# Reading a nanobody interface with Immunity protein 27

The target is Immunity protein 27 of a bacterial polymorphic toxin system: MKLKSEETKLIGNWIFDNEKIITDPVSERINYLIKNYLIKIKTDESGWDILYQDIEDKRYWELIFSQSNLQGGGPPSLLSIDETIAKKKYNILNK

The starting binder is a 117-residue nanobody: QVQLVESGGGLVQAGGSLRLSCAASGISLSDYFLAWYRQDPGKQRALVARISGKHDARYDDSVKGRFTISRDNAKNTVHLQMNSLKPEDTAVYYCNALDVDSLKMYWGQGTQVTVSS

This is the structural model for those sequences.
């Protein structure tokens, strides 16, 4: 399922079921998008955040695993990011 | 076939130290986010520490300053150095590897750490 023009964030969740982590439908959609639709551009200097680009509308998206209330890792989130901010954060020098 | 195998658990007195190791086969850990989780009986697994492919480490507040996660890509291992151990650190510790390109996780079988007062 393609990203819609009005979508700006997909917030995945991990559900702990006894001894296992179960991914929710949003996390599964994020996985589909990063494997089959989005183009991987670059990982940031910390190694935690990964920049992608939508092939149709050219928007930039970040895959993020760290949230402020979850140290060292939350479930995946896919967040749109402004081009100027993305180029600075990911050290993209072209143009 | 992917396998993660933990070792280094055991019984230790409070204030003591242990070093956990996790060895991988079937994958190269260099491209993975690596973590240690721990689980008390009847509770959910809780994140203890994570390390990125670029060696950036993050810790739960309860272990900061006492535990150190590290990775050794040449040996295909991840480690947890646990210092100043407390009885509340008693748990089964699990190694975890996350493939960031597929969001697939792999788990070890766990190693028991018991800290006596």
């Amino acid at each position: 399922m393609k990203l819609k023009s009005e979508e700006t964030k997909l917030i995945g969740n991990w559900i702990f079921d006894n001894e296992k982590i179960i991914t929710d439908p949003v996390s599964e959609r994020i996985n589909y998008l990063i494997k089959n639709y989005l183009i991987k551009i670059k990982t940031d200097e910390s190694g935690w955040d990964i920049l992608y680009q939508d092939i149709e509308d050219k928007r930039y998206w970040e895959l993020i695993f760290s949230q402020s209330n979850l140290q060292g890792g939350g479930p995946p989130s896919l967040l749109s990011i402004d081009e100027t901010i993305a180029k600075k954060k990911y050290n993209i020098l072209n143009k | 076939q992917v396998q993660l195998v933990e070792s280094g658990g055991g019984l230790v007195q409070a204030g003591g130290s242990l070093r956990l190791s996790c060895a991988a086969s079937g994958i190269s850990l260099s491209d993975y986010f690596l973590a240690w989780y721990r689980q008390d009986p009847g509770k959910q697994r809780a994140l203890v520490a994570r390390i990125s492919g670029k060696h950036d480490a993050r810790y739960d507040d309860s272990v900061k300053g006492r535990f150190t996660i590290s990775r050794d890509n040449a040996k295909n291992t991840v480690h947890l150095q646990m210092n100043s151990l407390k009885p509340e650190d008693t748990a089964v510790y699990y190694c975890n590897a996350l493939d960031v390109d597929s969001l697939k996780m792999y788990w070890g079988q766990g190693t028991q750490v018991t800290v006596s007062s």

The site includes a target helix bearing Asn31 and Ile34, strands bearing Trp14 and Lys40, and loops around Trp48, Phe65 and Gly72. Numbering runs sequentially along each chain, without an antibody scheme.

Every structure here, and every verdict on binding, is computed rather than measured. Each trial mutates the running best and is compared with it, and only predicted gains carry forward.

## Trial 1: S102V

Is S102V worth synthesizing for tighter binding?

Result: Probably not; predicted binding looks unchanged. In CDR3, the backbone of Ser102 hydrogen-bonds to target Asn31. Valine loses that bond but touches target Lys35, apparently an even trade.

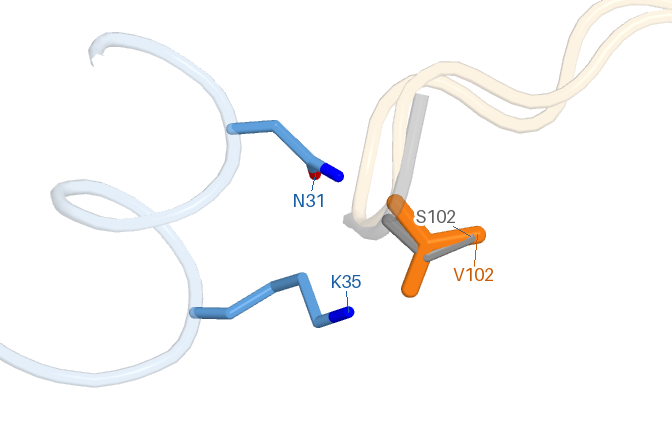
S102V near target Asn31 and Lys35, with the old side chain gray, the new orange and target residues blue. Only one of the repeated predictions is pictured each time, with dashes for its possible hydrogen bonds; the text counts only contacts that most of the models share.

## Trial 2: R50P

Would R50P hurt the binder's grip?

Result: No, it is predicted to improve it, and becomes the running best. In CDR2, Arg50 rests against target Trp48 and Gly73. Proline keeps both and adds Leu70 and Gly72, while binder Arg58 gains a hydrogen bond to that leucine's backbone. A compact, nonpolar ring plausibly lets this target loop settle closer.

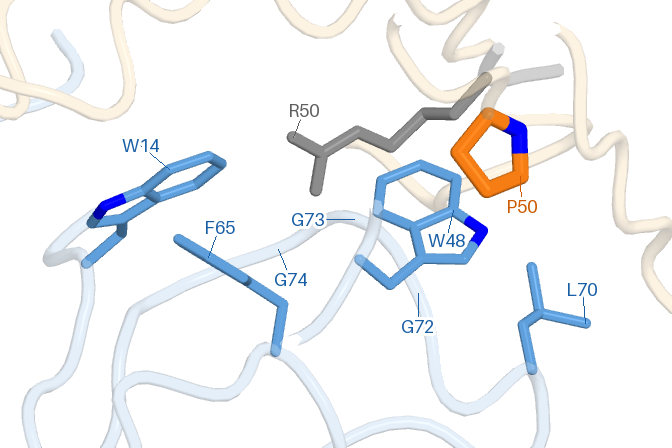
R50P with target Trp48, Leu70, Gly72 and Gly73.

## Trial 3: P50F/D101Q/M105V

How would you characterise the effect of P50F/D101Q/M105V?

Result: Strongly unfavourable in the prediction, with no reliable complex. Phenylalanine may crowd Pro50's niche. In CDR3, glutamine cannot reproduce Asp101's salt bridge to target Lys40, and valine may fall short of target Trp14 and Ile21, which Met105 reaches. Any could be responsible.

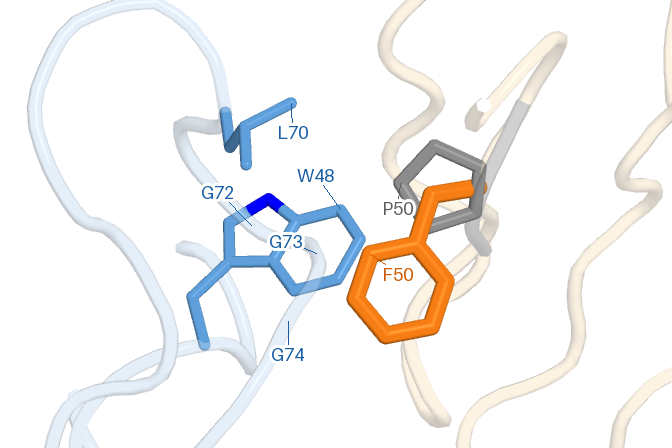
P50F with target Trp48, Leu70 and Gly72 to Gly74.

## Trial 4: N96G

Is N96G worth making for tighter binding?

Result: No, it is predicted to bind worse. Neither residue at this CDR3 position holds a lasting target contact. Elsewhere, contacts appear and disappear, with binder Pro50 losing target Gly73. Asn96 may support the binder's shape, but the contacts do not settle the cause.

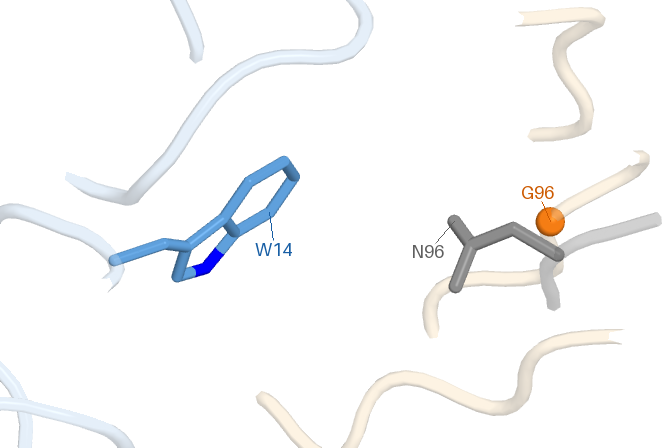
N96G with target Trp14.

## Trial 5: K54D

Would K54D loosen the binder's hold?

Result: Yes, predicted binding weakens. In CDR2, Lys54 hydrogen-bonds to the backbone of target Asp44 and touches Ser46 and Gly47. Aspartate keeps only the Gly47 contact. It cannot donate that bond, and its charge probably suits this acidic loop poorly.

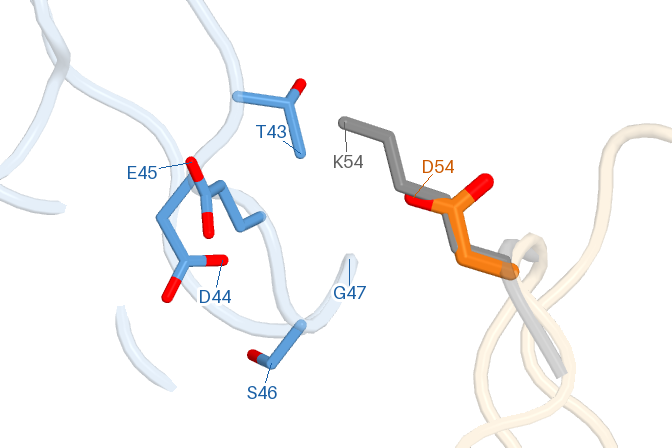
K54D beside target Thr43 to Gly47.

## Trial 6: R58G

What does R58G do to binding?

Result: It is favourable: predicted binding improves, giving a new running best. In CDR2, Arg58 touches target Trp48 and hydrogen-bonds to the backbones of Leu70 and Gln71. Glycine merely grazes Leu70, though binder Val100 gains target Ile50. The contacts hardly explain the gain; perhaps holding a long, charged side chain here costs more than its bonds return.

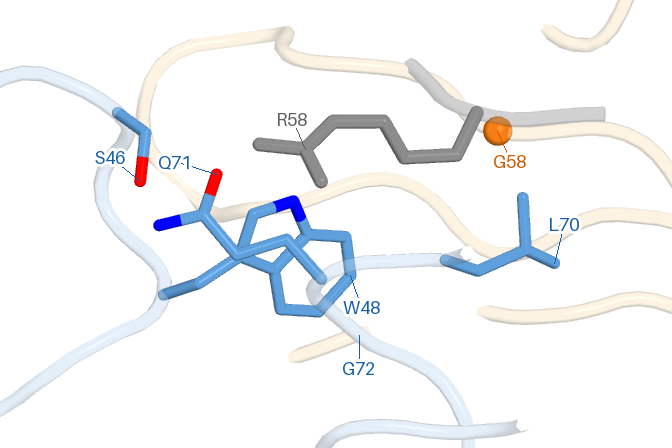
R58G with target Trp48, Leu70 and Gln71.

## Trial 7: S102T

Does S102T merit synthesis as a tighter binder?

Result: Probably not; computed binding stays level. Threonine preserves the backbone hydrogen bond to target Asn31. With valine also tolerated, the choice among these small side chains seems to matter little.

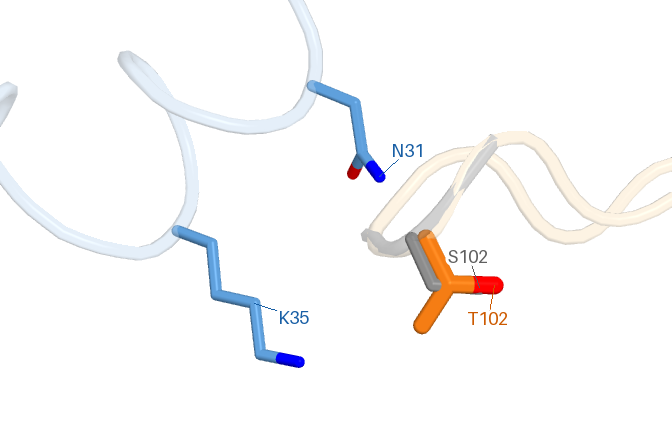
S102T near target Asn31 and Lys35.

## Trial 8: P50R/K54Y/M105Q

Would P50R/K54Y/M105Q hurt the grip?

Result: Yes, predicted binding weakens greatly. Arg50 keeps proline's partners and adds a hydrogen bond to the backbone of target Gln71. Tyr54 touches target Thr43 but loses the Asp44 bond, and Gln105 sets a polar group against target Trp14. Blame cannot be divided, although position 50 has already favoured proline over arginine.

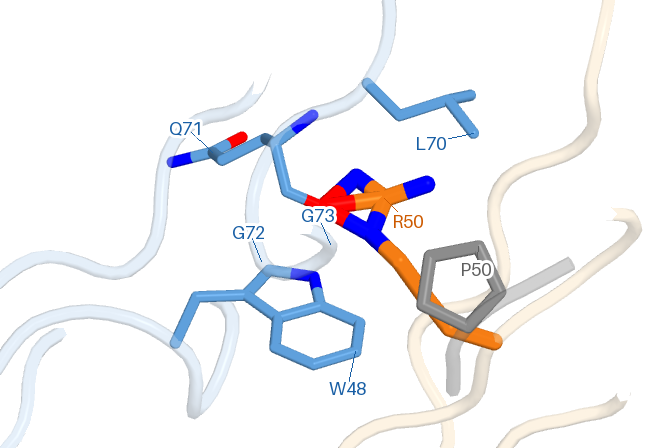
P50R with target Trp48 and Leu70 to Gly73.

## Trial 9: K54R

How would you describe the effect of K54R?

Result: Neutral: predicted binding is essentially unaltered. Arginine keeps the bond to target Asp44's backbone and the contacts with Ser46 and Gly47. Set against aspartate, this suggests a preference for a long, positive hydrogen-bond donor.

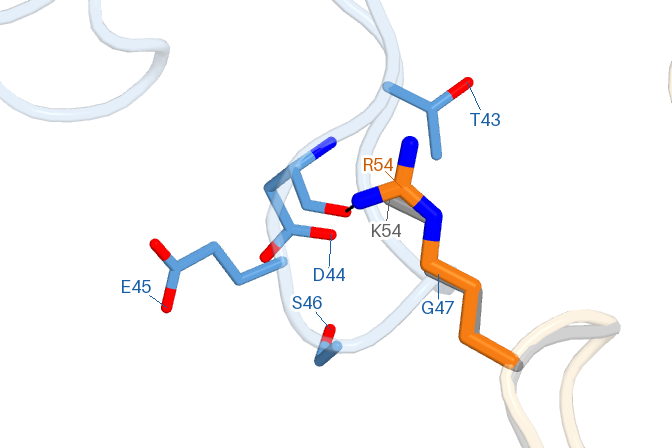
K54R beside target Thr43 to Gly47.

## Trial 10: S52T

Is S52T worth synthesizing for a firmer hold?

Result: No, it is predicted to bind far worse, and no dependable pose emerges. In CDR2, Ser52 hydrogen-bonds to the backbone of target Ser46 and nestles against Gly47 and Trp48. Threonine retains a hydroxyl, so its extra methyl probably does not fit.

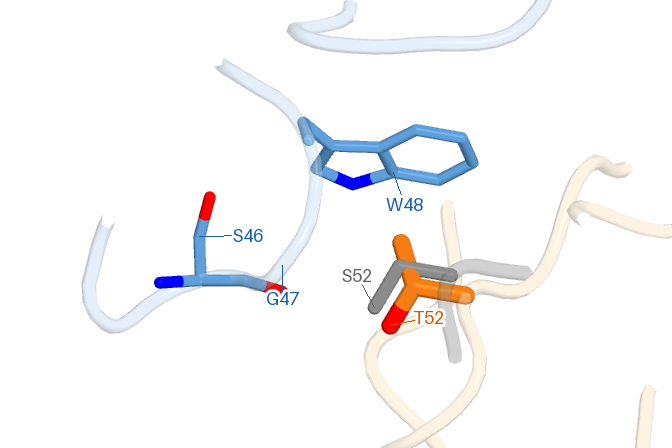
S52T, laid onto the earlier design's pose, with target Ser46 to Trp48.

## Trial 11: L103S

Would L103S weaken the binder's hold?

Result: Yes, severely in the prediction, which finds no trustworthy complex. In CDR3, Leu103 sits among target Ile30, Asn31, Ile34, Phe65 and Pro76. Small, polar serine presumably leaves this largely hydrophobic pocket unfilled.

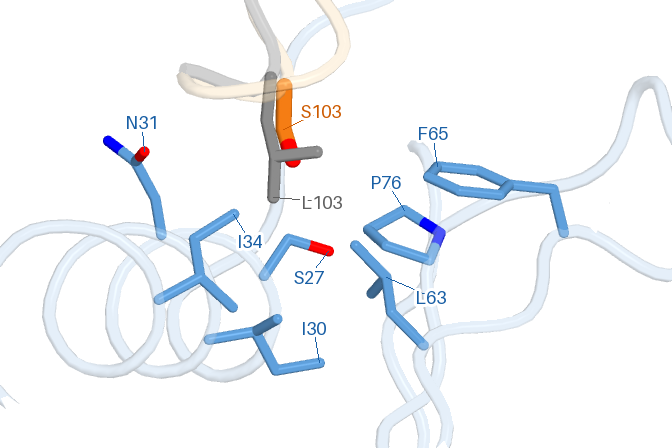
L103S, laid onto the earlier design's pose, with target Ile30, Ile34, Phe65 and Pro76.

## Trial 12: L29S/G53P/H55R

What is the effect of L29S/G53P/H55R?

Result: Favourable: predicted binding improves, and all three mutations join the running best. Positions 29 in CDR1 and 55 in CDR2 make no persistent target contact before or after, and position 53 only brushes target Gly47. Binder Asp31 gains a salt bridge to target Lys40, while binder Phe33 loses target Gly47. Loop reshaping may be responsible, but no single mutation can be credited.

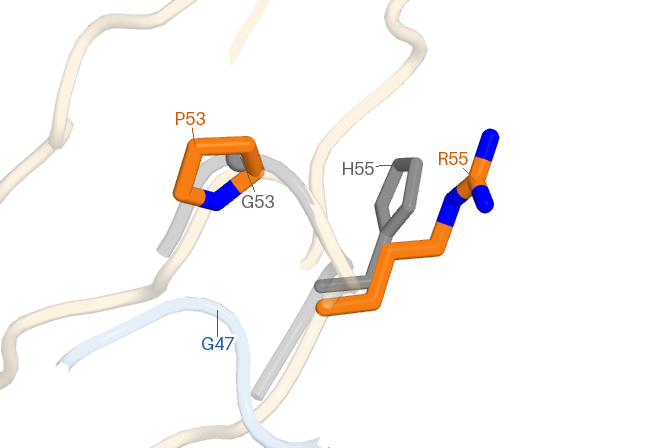
G53P/H55R with target Gly47.

## Trial 13: S52D/L103W/M105R

Is S52D/L103W/M105R worth making for tighter binding?

Result: No, predicted binding is far worse, without a credible pose. Aspartate brings bulk and charge to Ser52's place beside target Gly47, tryptophan may overfill Leu103's pocket, and arginine puts charge by target Trp14 and Ile21. Their effects cannot be separated.

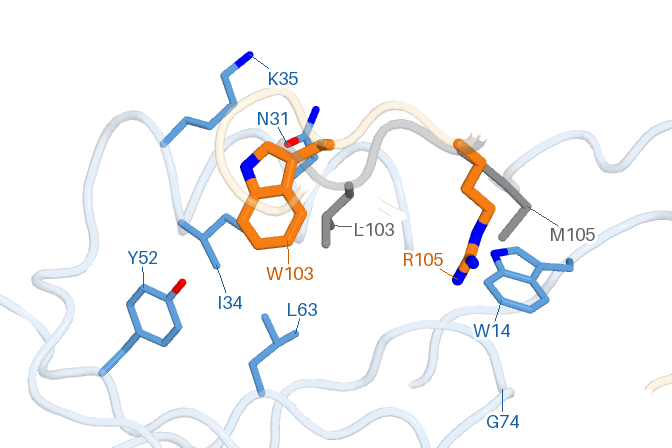
L103W/M105R, laid onto the earlier design's pose, with target Trp14, Asn31 and Ile34.

## Trial 14: I51F/V100Y/D101Y

Would I51F/V100Y/D101Y hurt the grip?

Result: Yes, the predicted loss is large, and the pose becomes uncertain. Ile51 in CDR2 only skims target Trp48, as Val100 in CDR3 does target Ile34 and Leu63, yet neither need have room for a ring. Tyr101 also gives up the charge that pairs with target Lys40. Crowding, lost charge or both could contribute.

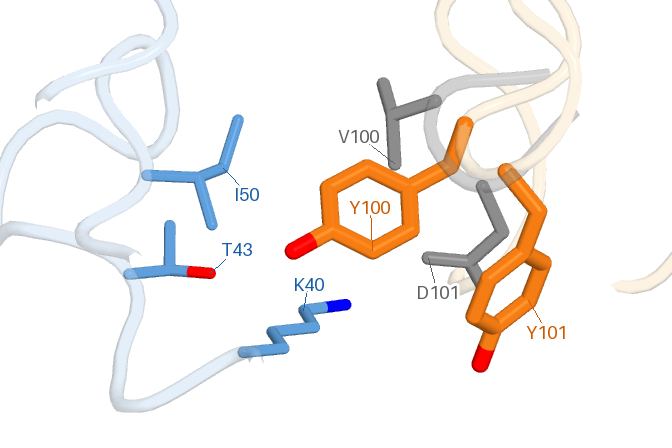
V100Y/D101Y, laid onto the earlier design's pose, with target Lys40, Thr43 and Ile50.

## Trial 15: P53T/G58P/Y59F

How would you characterise P53T/G58P/Y59F?

Result: Strongly unfavourable for predicted binding, with no convincing complex. The original CDR2 residues make only glancing contact, Pro53 with target Gly47, and Gly58 and Tyr59 with target Leu70. That explains little, though moving a proline could distort the loop.

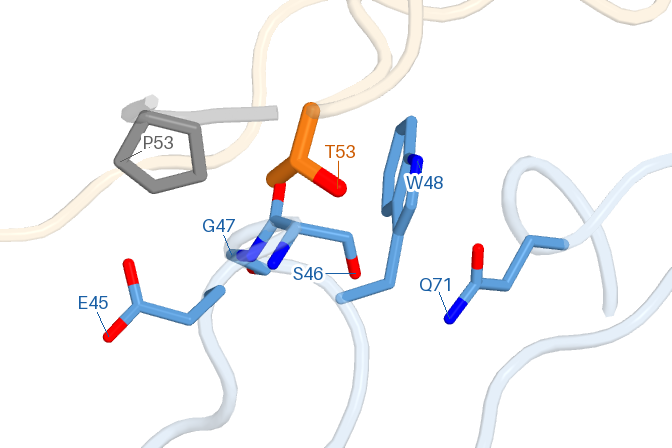
P53T, laid onto the earlier design's pose, with target Glu45 to Trp48.

## Trial 16: P50G

Does P50G merit synthesis for tighter binding?

Result: No, it is predicted to bind far worse. Glycine loses target Leu70, Gly72 and Gly73 and scarcely reaches Trp48. New contacts from binder Leu47 and Val100 do not compensate. Proline's advantage therefore seems to involve filling space, and perhaps rigidity, beyond simply removing arginine.

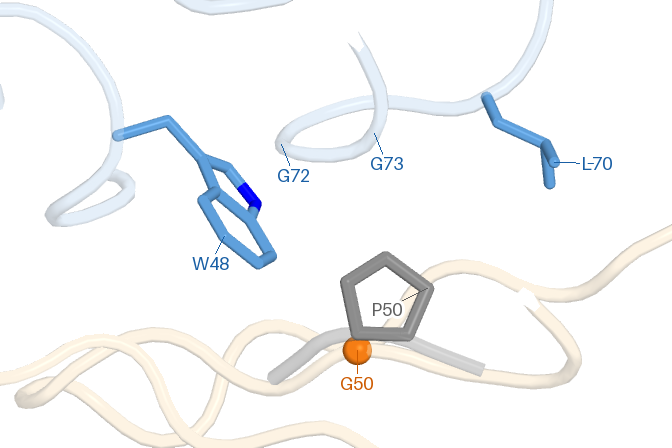
P50G with target Trp48, Leu70, Gly72 and Gly73.

## Trial 17: P50V/I51T/G58R

Would P50V/I51T/G58R loosen the hold?

Result: Yes, predicted binding weakens. Val50 keeps proline's partners except target Leu70, Thr51 still only grazes target Trp48, and Arg58 meets target Trp48 and Gln71. Binder Lys54 loses its bond to target Asp44. The outcome fits the earlier preference for Gly58 without isolating it.

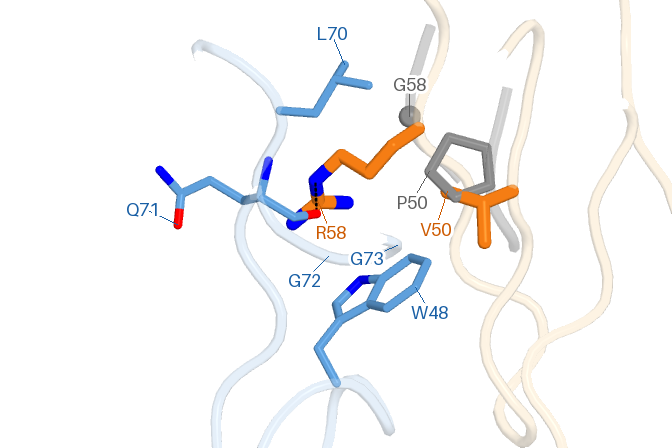
P50V/G58R with target Trp48 and Leu70 to Gly73.

## Trial 18: S52I

What does S52I do to binding?

Result: It is strongly unfavourable in the prediction, leaving no reliable pose. Isoleucine lacks the hydroxyl for bonding to target Ser46 and, like threonine, branches close to the backbone. Both results suggest a very tight space.

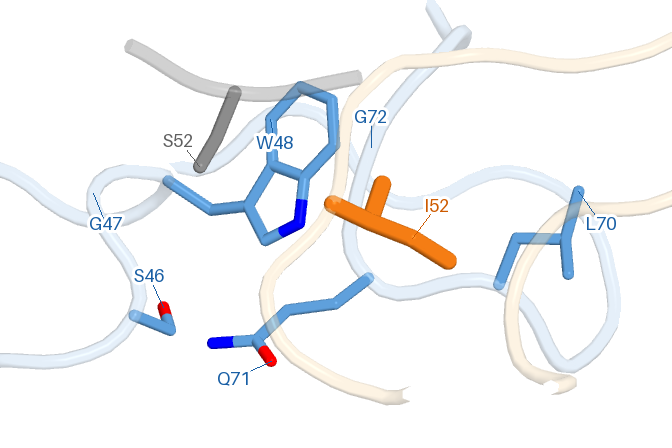
S52I, laid onto the earlier design's pose, with target Ser46 to Trp48.

## The overall best design

The overall best comes from trial 12 and carries L29S/R50P/G53P/H55R/R58G. It is predicted to bind far better than the start, with a confidently modelled interface.

Its sequence is: QVQLVESGGGLVQAGGSLRLSCAASGISSSDYFLAWYRQDPGKQRALVAPISPKRDAGYDDSVKGRFTISRDNAKNTVHLQMNSLKPEDTAVYYCNALDVDSLKMYWGQGTQVTVSS

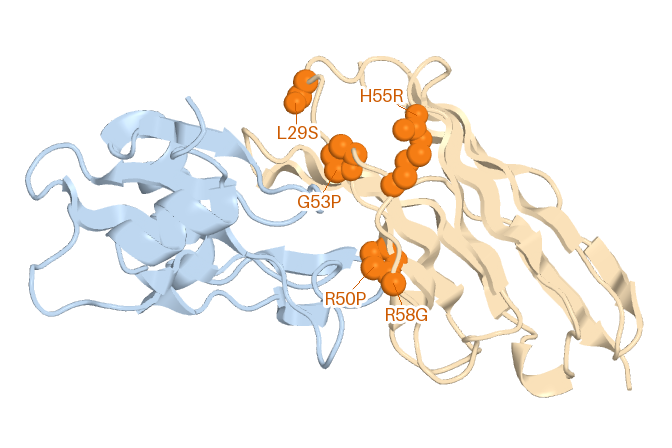
The final complex, with the target pale blue, the binder pale orange and side chains that differ from the start as orange spheres.

## What does this target want from a binder?

In CDR2, the predictions favour a compact proline at 50 between target Trp48 and the Leu70 to Gly73 loop, a small serine at 52 bonding to target Ser46, and lysine or arginine at 54 reaching target Asp44. Glycine is preferred to arginine at 58. Ser29, Pro53 and Arg55 are supported only as a group.

In CDR3, they favour leucine at 103 in the pocket by target Ile34 and Phe65, while 102 accepts serine, threonine or valine. Binder Asp31 and Asp101 pair with target Lys40, and binder Met105 covers target Trp14 and Ile21. These look worth keeping, though none is tested alone.

The predictions argue against enlarging position 52, making 54 acidic, shrinking 103 to serine, or putting glycine at 50 or 96. They also caution against choosing by added hydrogen bonds alone, since arginine makes them at 58 and still loses to glycine.